# Shaping a minibinder against a DksA C4-type domain protein

The starting design is an 85-residue helical minibinder that lays its third and fourth helices across a largely helical face of its target, a DksA C4-type domain-containing protein from Oceanospirillaceae. All structures and outcomes here are computed predictions rather than measurements, and real binding may differ.

Target sequence, possibly one domain of the protein: MTTNEHNELRELIELRIEFLQALINENIQSAGQIQPEQGWPLSPKEERQSVEEKVIETAQLEILELTQSLVWLETDQAGRCEQCGSPIDMYKLKSAPANRCCESCIEQKCIELACTEQTGEQ

Starting binder: SSFLDTLAEELIDAVIKAKSSEEKLEAVKNVLRKSWEEIKNKSPTEIFMALIREVESRGLPVEIGREIMYLIFLLEFEERKEARQ

On binder helix 3, Phe48 and Ile52 rest against the target's Val55, and Thr45 hydrogen-bonds to target Glu26. On helix 4, Met69 and Phe73 meet the target's Phe19, Arg66 and Tyr70 engage its Glu62, and Phe77 covers its Leu12 and Leu15. Helix 2 makes a small contact with target Tyr91.

## Polar contacts on helices 2 and 3

What does E22K, a charge reversal on binder helix 2, do? Predicted affinity stays about the same, so the starting design remains the running best. Glutamate and lysine both lie against the target's Tyr91, probably because either can offer a stretch of methylene groups to the ring.

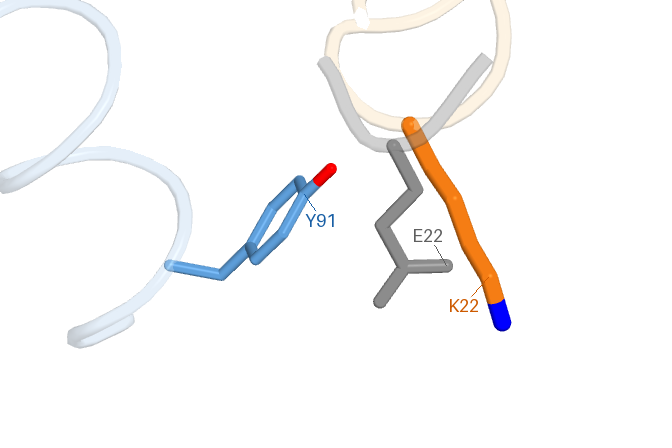
E22K beside target Tyr91, with the old side chain in gray, the new one in orange and the target in blue. Each close-up shows one of several predicted models, with close polar atoms joined by dashes; the text goes by what most predictions agree on, which may be fewer bonds.

Does removing one methyl group from helix 3, with T45S, matter? The edit is predicted to boost binding, and the variant becomes the running best. Ser45 keeps threonine's hydrogen bond to target Glu26, while binder Glu56 gains a contact with target Lys54. The smaller residue may let the helix settle differently, though the local contact alone does not explain the gain.

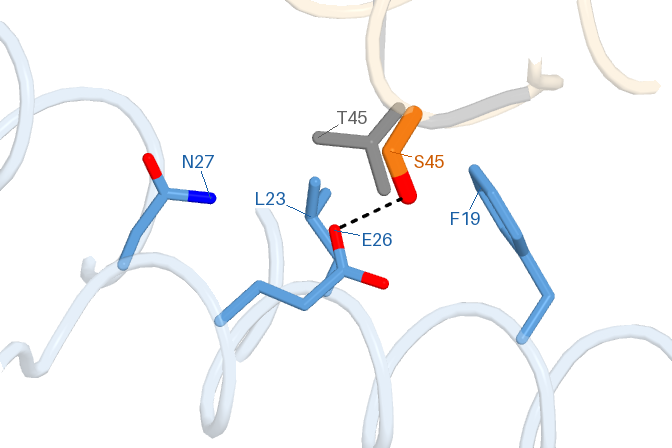
T45S with target Phe19, Leu23, Glu26 and Asn27.

## Along helix 4

What if M69F puts an aromatic ring in the middle of helix 4? This variant is expected to be a weaker binder, and Met69 stays. Methionine touches the target's Phe19, whereas phenylalanine reaches both Phe19 and Arg16. Wider contact need not mean a better fit, and in these surroundings a rigid ring may be harder to accommodate than a flexible chain.

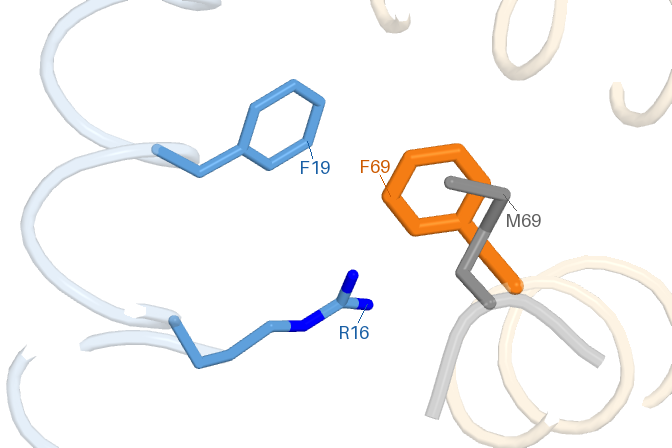
M69F with target Arg16 and Phe19.

How does the design respond when E78M removes a charge farther along the helix? Predicted affinity decreases. Binder Glu78 forms a salt bridge with the target's Lys94, while methionine finds no lasting partner on the target. Losing that charge pair is the likely cost, and the glutamate is retained.

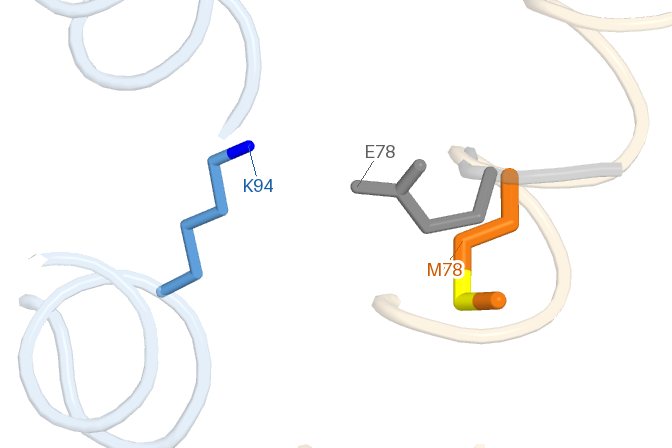
E78M beside target Lys94.

Next door, what comes of adding a hydroxyl with F77Y? Predicted affinity is essentially unchanged, and the running best keeps Phe77. The phenylalanine lies against target Glu8, Glu11 and Leu12. Tyrosine covers target Glu11, Leu12 and Leu15 and hydrogen-bonds to Glu11. The shared ring seems to do the work, with the new bond perhaps only replacing bonds to water.

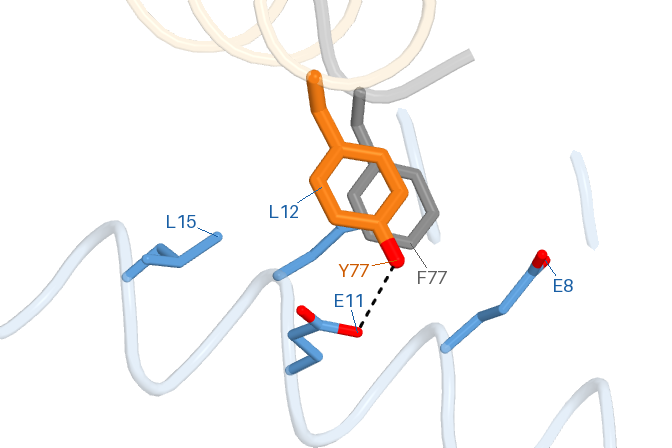
F77Y among target Glu8, Glu11, Leu12 and Leu15.

What happens when V62S places a small polar residue early in helix 4? Predicted affinity decreases sharply, and the edit is dropped. Binder Val62 sits against the target's Thr58, but the serine variant cannot be placed reliably on the target, so its contacts are unknown. Valine may supply nonpolar packing that supports the interface or the binder's own fold.

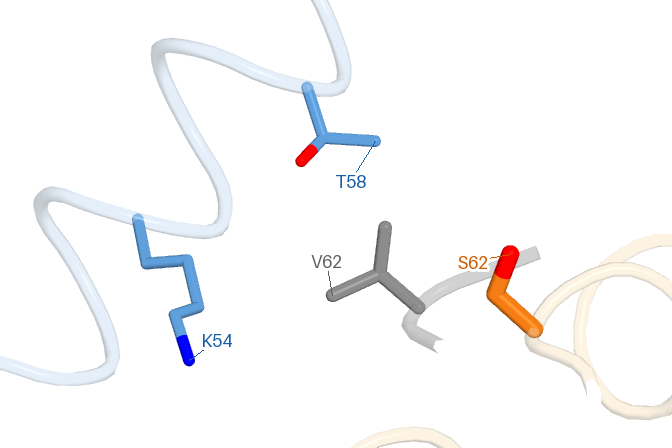
V62S with target Lys54 and Thr58.

## The charged rim

What is the effect of E56D, which shortens an acidic side chain on helix 3? The variant is expected to be a stronger binder and becomes the running best, now carrying T45S and E56D. Both acids touch the target's Lys54 and form a salt bridge with it, so the contacts do not distinguish them. Aspartate has fewer rotatable bonds and may give up less freedom to make the same pair.

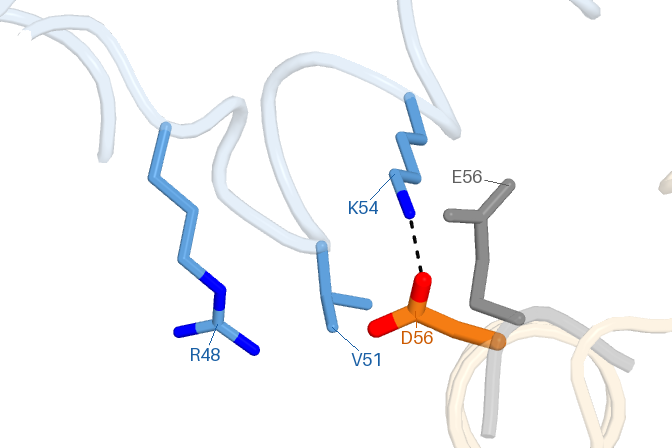
E56D with target Arg48, Val51 and Lys54.

How does E22K fare on this updated design? Here it is predicted to diminish binding, so Glu22 stays. The glutamate rests on target Tyr91 close to the like-charged target Asp89, which makes lysine look attractive on paper. Yet Lys22 only grazes Tyr91, suggesting that the packing matters more than relief from repulsion.

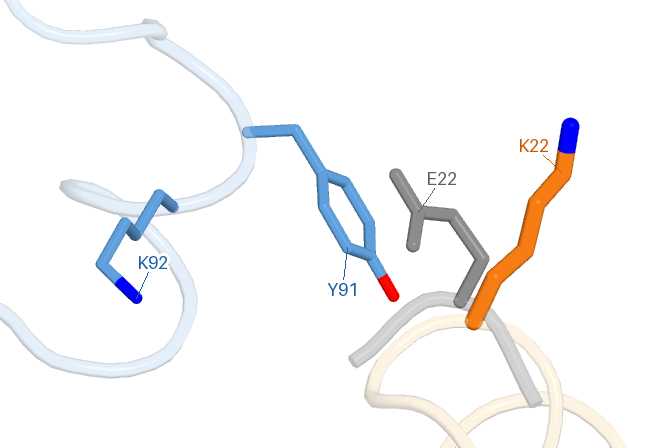
E22K with target Tyr91 and Lys92.

What about K81R, which exchanges one positive residue for another near the end of helix 4? The variant is expected to be a much weaker binder and is set aside. Lys81 forms a salt bridge with target Glu8 while lying near target Lys94. Arginine keeps the bridge and adds packing against Glu8. Elsewhere, some contacts are gained, but binder Asp56 loses its packing with target Lys54, as does binder Tyr70 with target Leu66. The bulkier group may shift the whole binder.

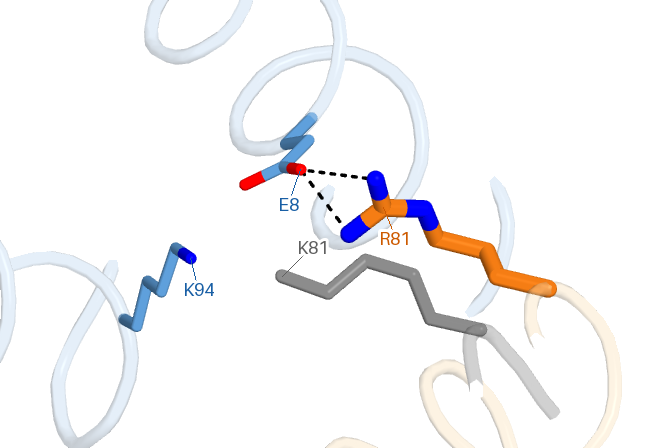
K81R with target Glu8 and Lys94.

## Around the target's Phe19

What if K81R arrives together with F48Y on helix 3? Predicted affinity decreases against the running best, and neither edit is kept. Binder Phe48 touches target Phe19, Leu23, Val55 and Thr58. Tyrosine gives up the last two and hydrogen-bonds to target Glu62. Binder Arg81 pairs with target Glu8 and Glu11, while binder Glu78 loses its bridge to target Lys94. The new polar bonds may not repay those losses, though F48Y is never tested alone.

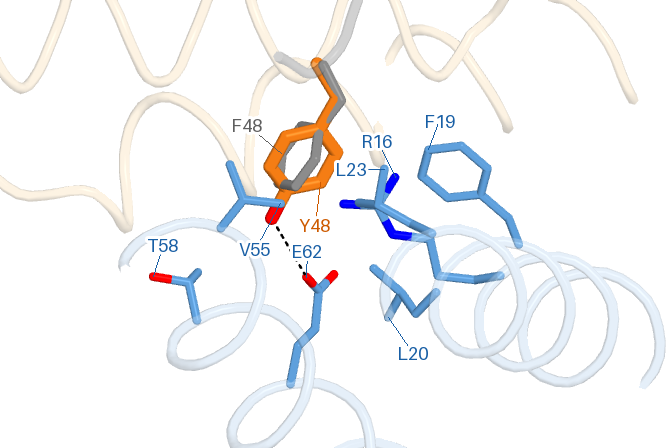
F48Y among target residues including Phe19, Leu23, Val55, Thr58 and Glu62.

With Asp56 in the binder, what does M69F do? It is predicted to diminish binding greatly, and Met69 again stays. Either residue touches target Phe19, but in the variant binder Phe48 loses its own contact with that ring. In this setting, the two binder phenylalanines may compete for space.

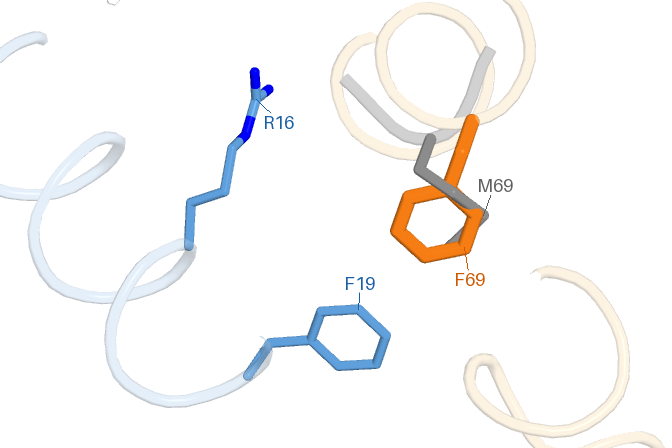
M69F beside target Arg16 and Phe19.

## The flanks of the interface

How does a large aromatic residue on helix 2, introduced by E22W, perform? Predicted affinity decreases, and the running best stands. Tryptophan leans on target Tyr91 as glutamate does, and it removes the like charge near target Asp89. Binder Val62 and Leu74 even gain contacts with target Thr58 and Ser95, respectively. These contacts do not explain the decline.

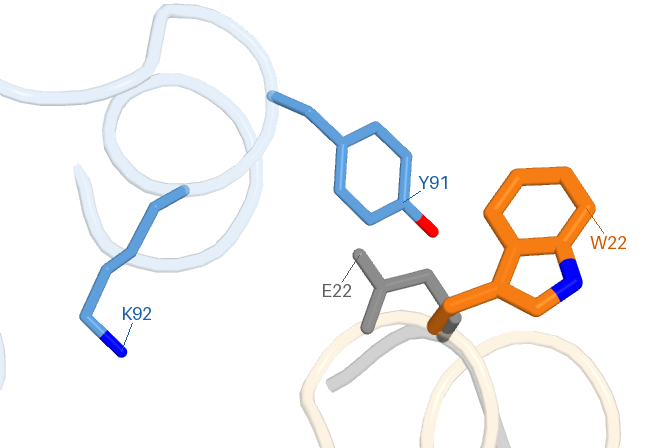
E22W with target Tyr91 and Lys92.

What follows when L74D brings an acid to helix 4? The variant is expected to be a far weaker binder and is discarded. Leu74 lies against the target's Lys94, so one might imagine aspartate making a salt bridge, but no dependable arrangement of the complex emerges. Leucine probably suits the hydrocarbon part of lysine, whereas aspartate is costly to shield from water and is a poor helix former.

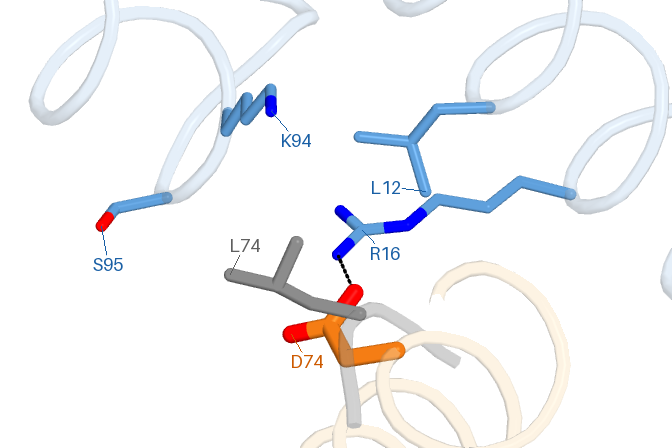
L74D with target Leu12, Arg16, Lys94 and Ser95.

And if F77D puts aspartate one turn farther along? This edit is predicted to diminish binding and is not kept. Phe77 covers target Glu8, Glu11 and Leu12, while Asp77 holds no consistent contact, and the bridge from binder Glu78 to target Lys94 also disappears. A short acid likely leaves the leucine uncovered and is repelled by the target's glutamates.

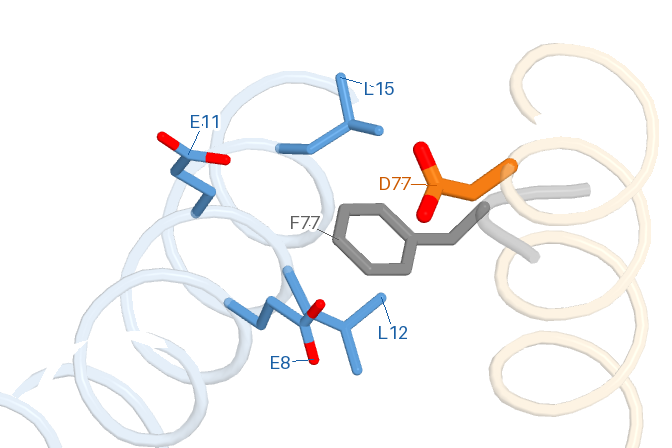
F77D among target Glu8, Glu11, Leu12 and Leu15.

Back on helix 3, what is the result of D56W? Predicted affinity decreases, so Asp56 remains. Tryptophan still lies against the target's Lys54 but cannot form aspartate's salt bridge. Together with E56D, this suggests that the site prefers a compact negative charge to a broad surface.

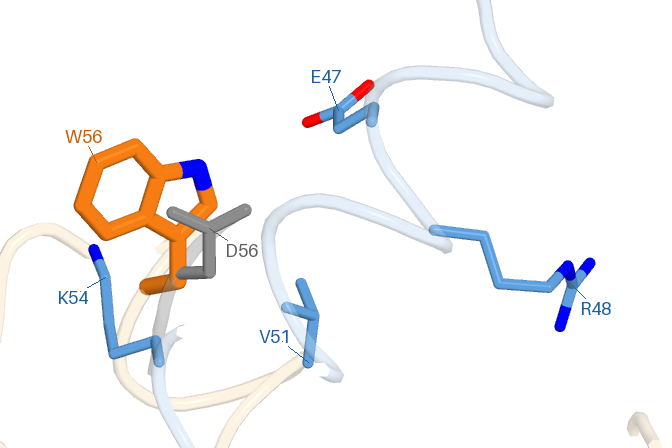
D56W with target Glu47, Arg48, Val51 and Lys54.

## Helix 4 and the target's N-terminal helix

What happens when helix 4 receives both Y70N and K81L? Predicted affinity increases, and both edits join T45S and E56D in the running best. Tyr70 spreads over target Arg16, Glu62, Leu66 and Pro97 and hydrogen-bonds to Glu62. The smaller Asn70, whose amide can both donate and accept, hydrogen-bonds to target Arg16 and Glu62. Leu81 trades lysine's salt bridge with target Glu8 for packing and removes a positive charge near target Lys94. Either edit could be responsible, since neither is made alone.

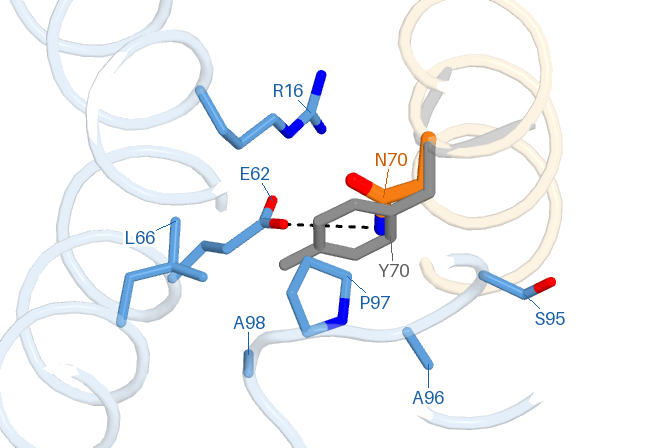
Y70N among target residues including Arg16, Glu62, Leu66 and Pro97.

What if L81R returns a positive charge to the end of that helix? The variant is expected to be a weaker binder, and Leu81 is retained. Arginine touches target Glu8 as leucine does and adds a salt bridge, but it also brings its charge near target Lys94. Repulsion may contribute, though it does not account for the earlier arginine variants. The broader inference is that pairing with Glu8 is not enough to make arginine fit here.

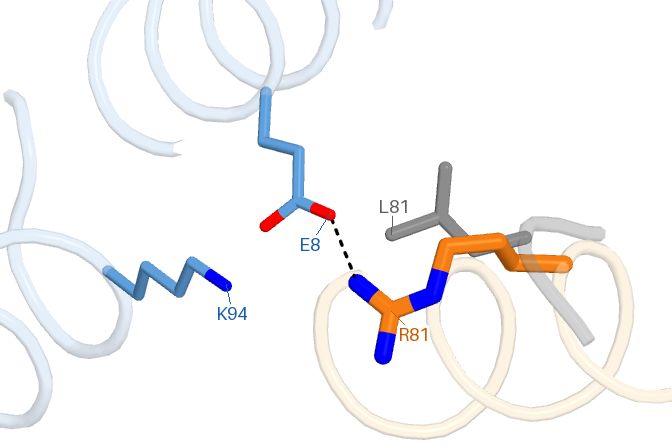
L81R with target Glu8 and Lys94.

How does F77L, which swaps an aromatic side chain for an aliphatic one, turn out? Predicted affinity decreases steeply, and Phe77 stays. In the running best, its ring spans target Glu8, Glu11, Leu12 and Leu15, whereas leucine reaches only Glu11 and Leu12. Since tyrosine is tolerated and aspartate is not, the position appears to need the breadth of a ring, beyond simple hydrophobicity.

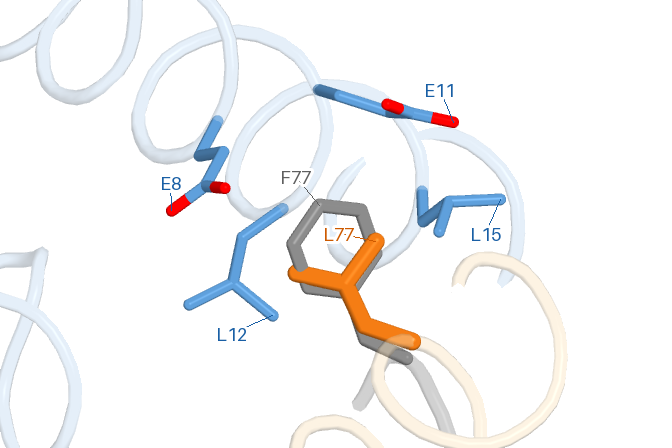
F77L among target Glu8, Glu11, Leu12 and Leu15.

What does M69F do in a binder carrying Asn70 and Leu81? It is predicted to boost binding, and the variant becomes the running best. Met69 here touches only target Arg16, while Phe69 reaches both Arg16 and Phe19. Binder Ser21 also gains a hydrogen bond to target Glu103, and binder Met49 and Phe73 gain contacts with target Asn27 and Leu12, respectively. The ring has the same partners as in the first M69F variant, so the difference probably lies in its surroundings. Replacing the bulky neighbor Tyr70 may let it settle, although K81L could also play a part.

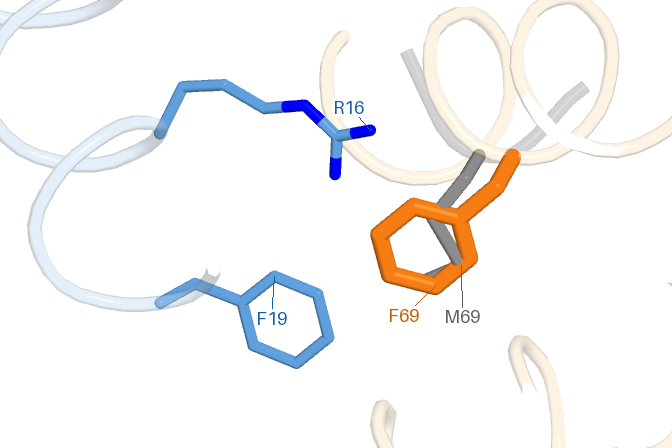
M69F with target Arg16 and Phe19.

## The whole interface

This last variant is the overall best. It carries T45S, E56D, M69F, Y70N and K81L, has a confidently predicted interface, and is expected to be a much stronger binder than the starting design.

Final binder: SSFLDTLAEELIDAVIKAKSSEEKLEAVKNVLRKSWEEIKNKSPSEIFMALIREVDSRGLPVEIGREIFNLIFLLEFEERLEARQ

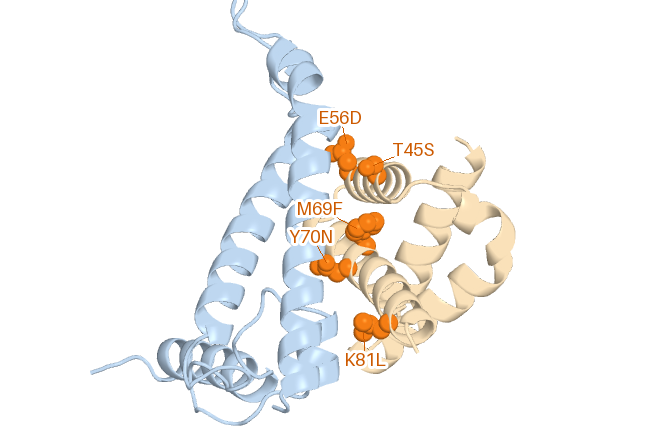
The final complex, with the target in pale blue, the binder in pale orange and the side chains that differ from the start as orange spheres.

The predictions favor a binder with an aromatic center. Binder Phe48, Phe69 and Phe73 gather around the target's Phe19, and a ring at binder position 77, phenylalanine or tyrosine, covers the patch around target Leu12 and Leu15. Phe69 is favored only alongside Asn70 and Leu81, and methionine does better in the designs without them. Nonpolar Val62 and Leu74 on the binder are worth preserving, since the polar replacement tried at each leaves no reliable complex.

Around that center, the predictions favor short polar side chains with direct partners: Ser45 for target Glu26, Asp56 for target Lys54 and, in company with Leu81, Asn70 for target Arg16 and Glu62. They also favor keeping binder Glu78 opposite target Lys94 and binder Glu22 against target Tyr91. On the binder, they argue against serine at 62, aspartate at 74 or 77, leucine at 77, tryptophan at 22 or 56, and arginine at 81, even when that arginine adds a salt bridge.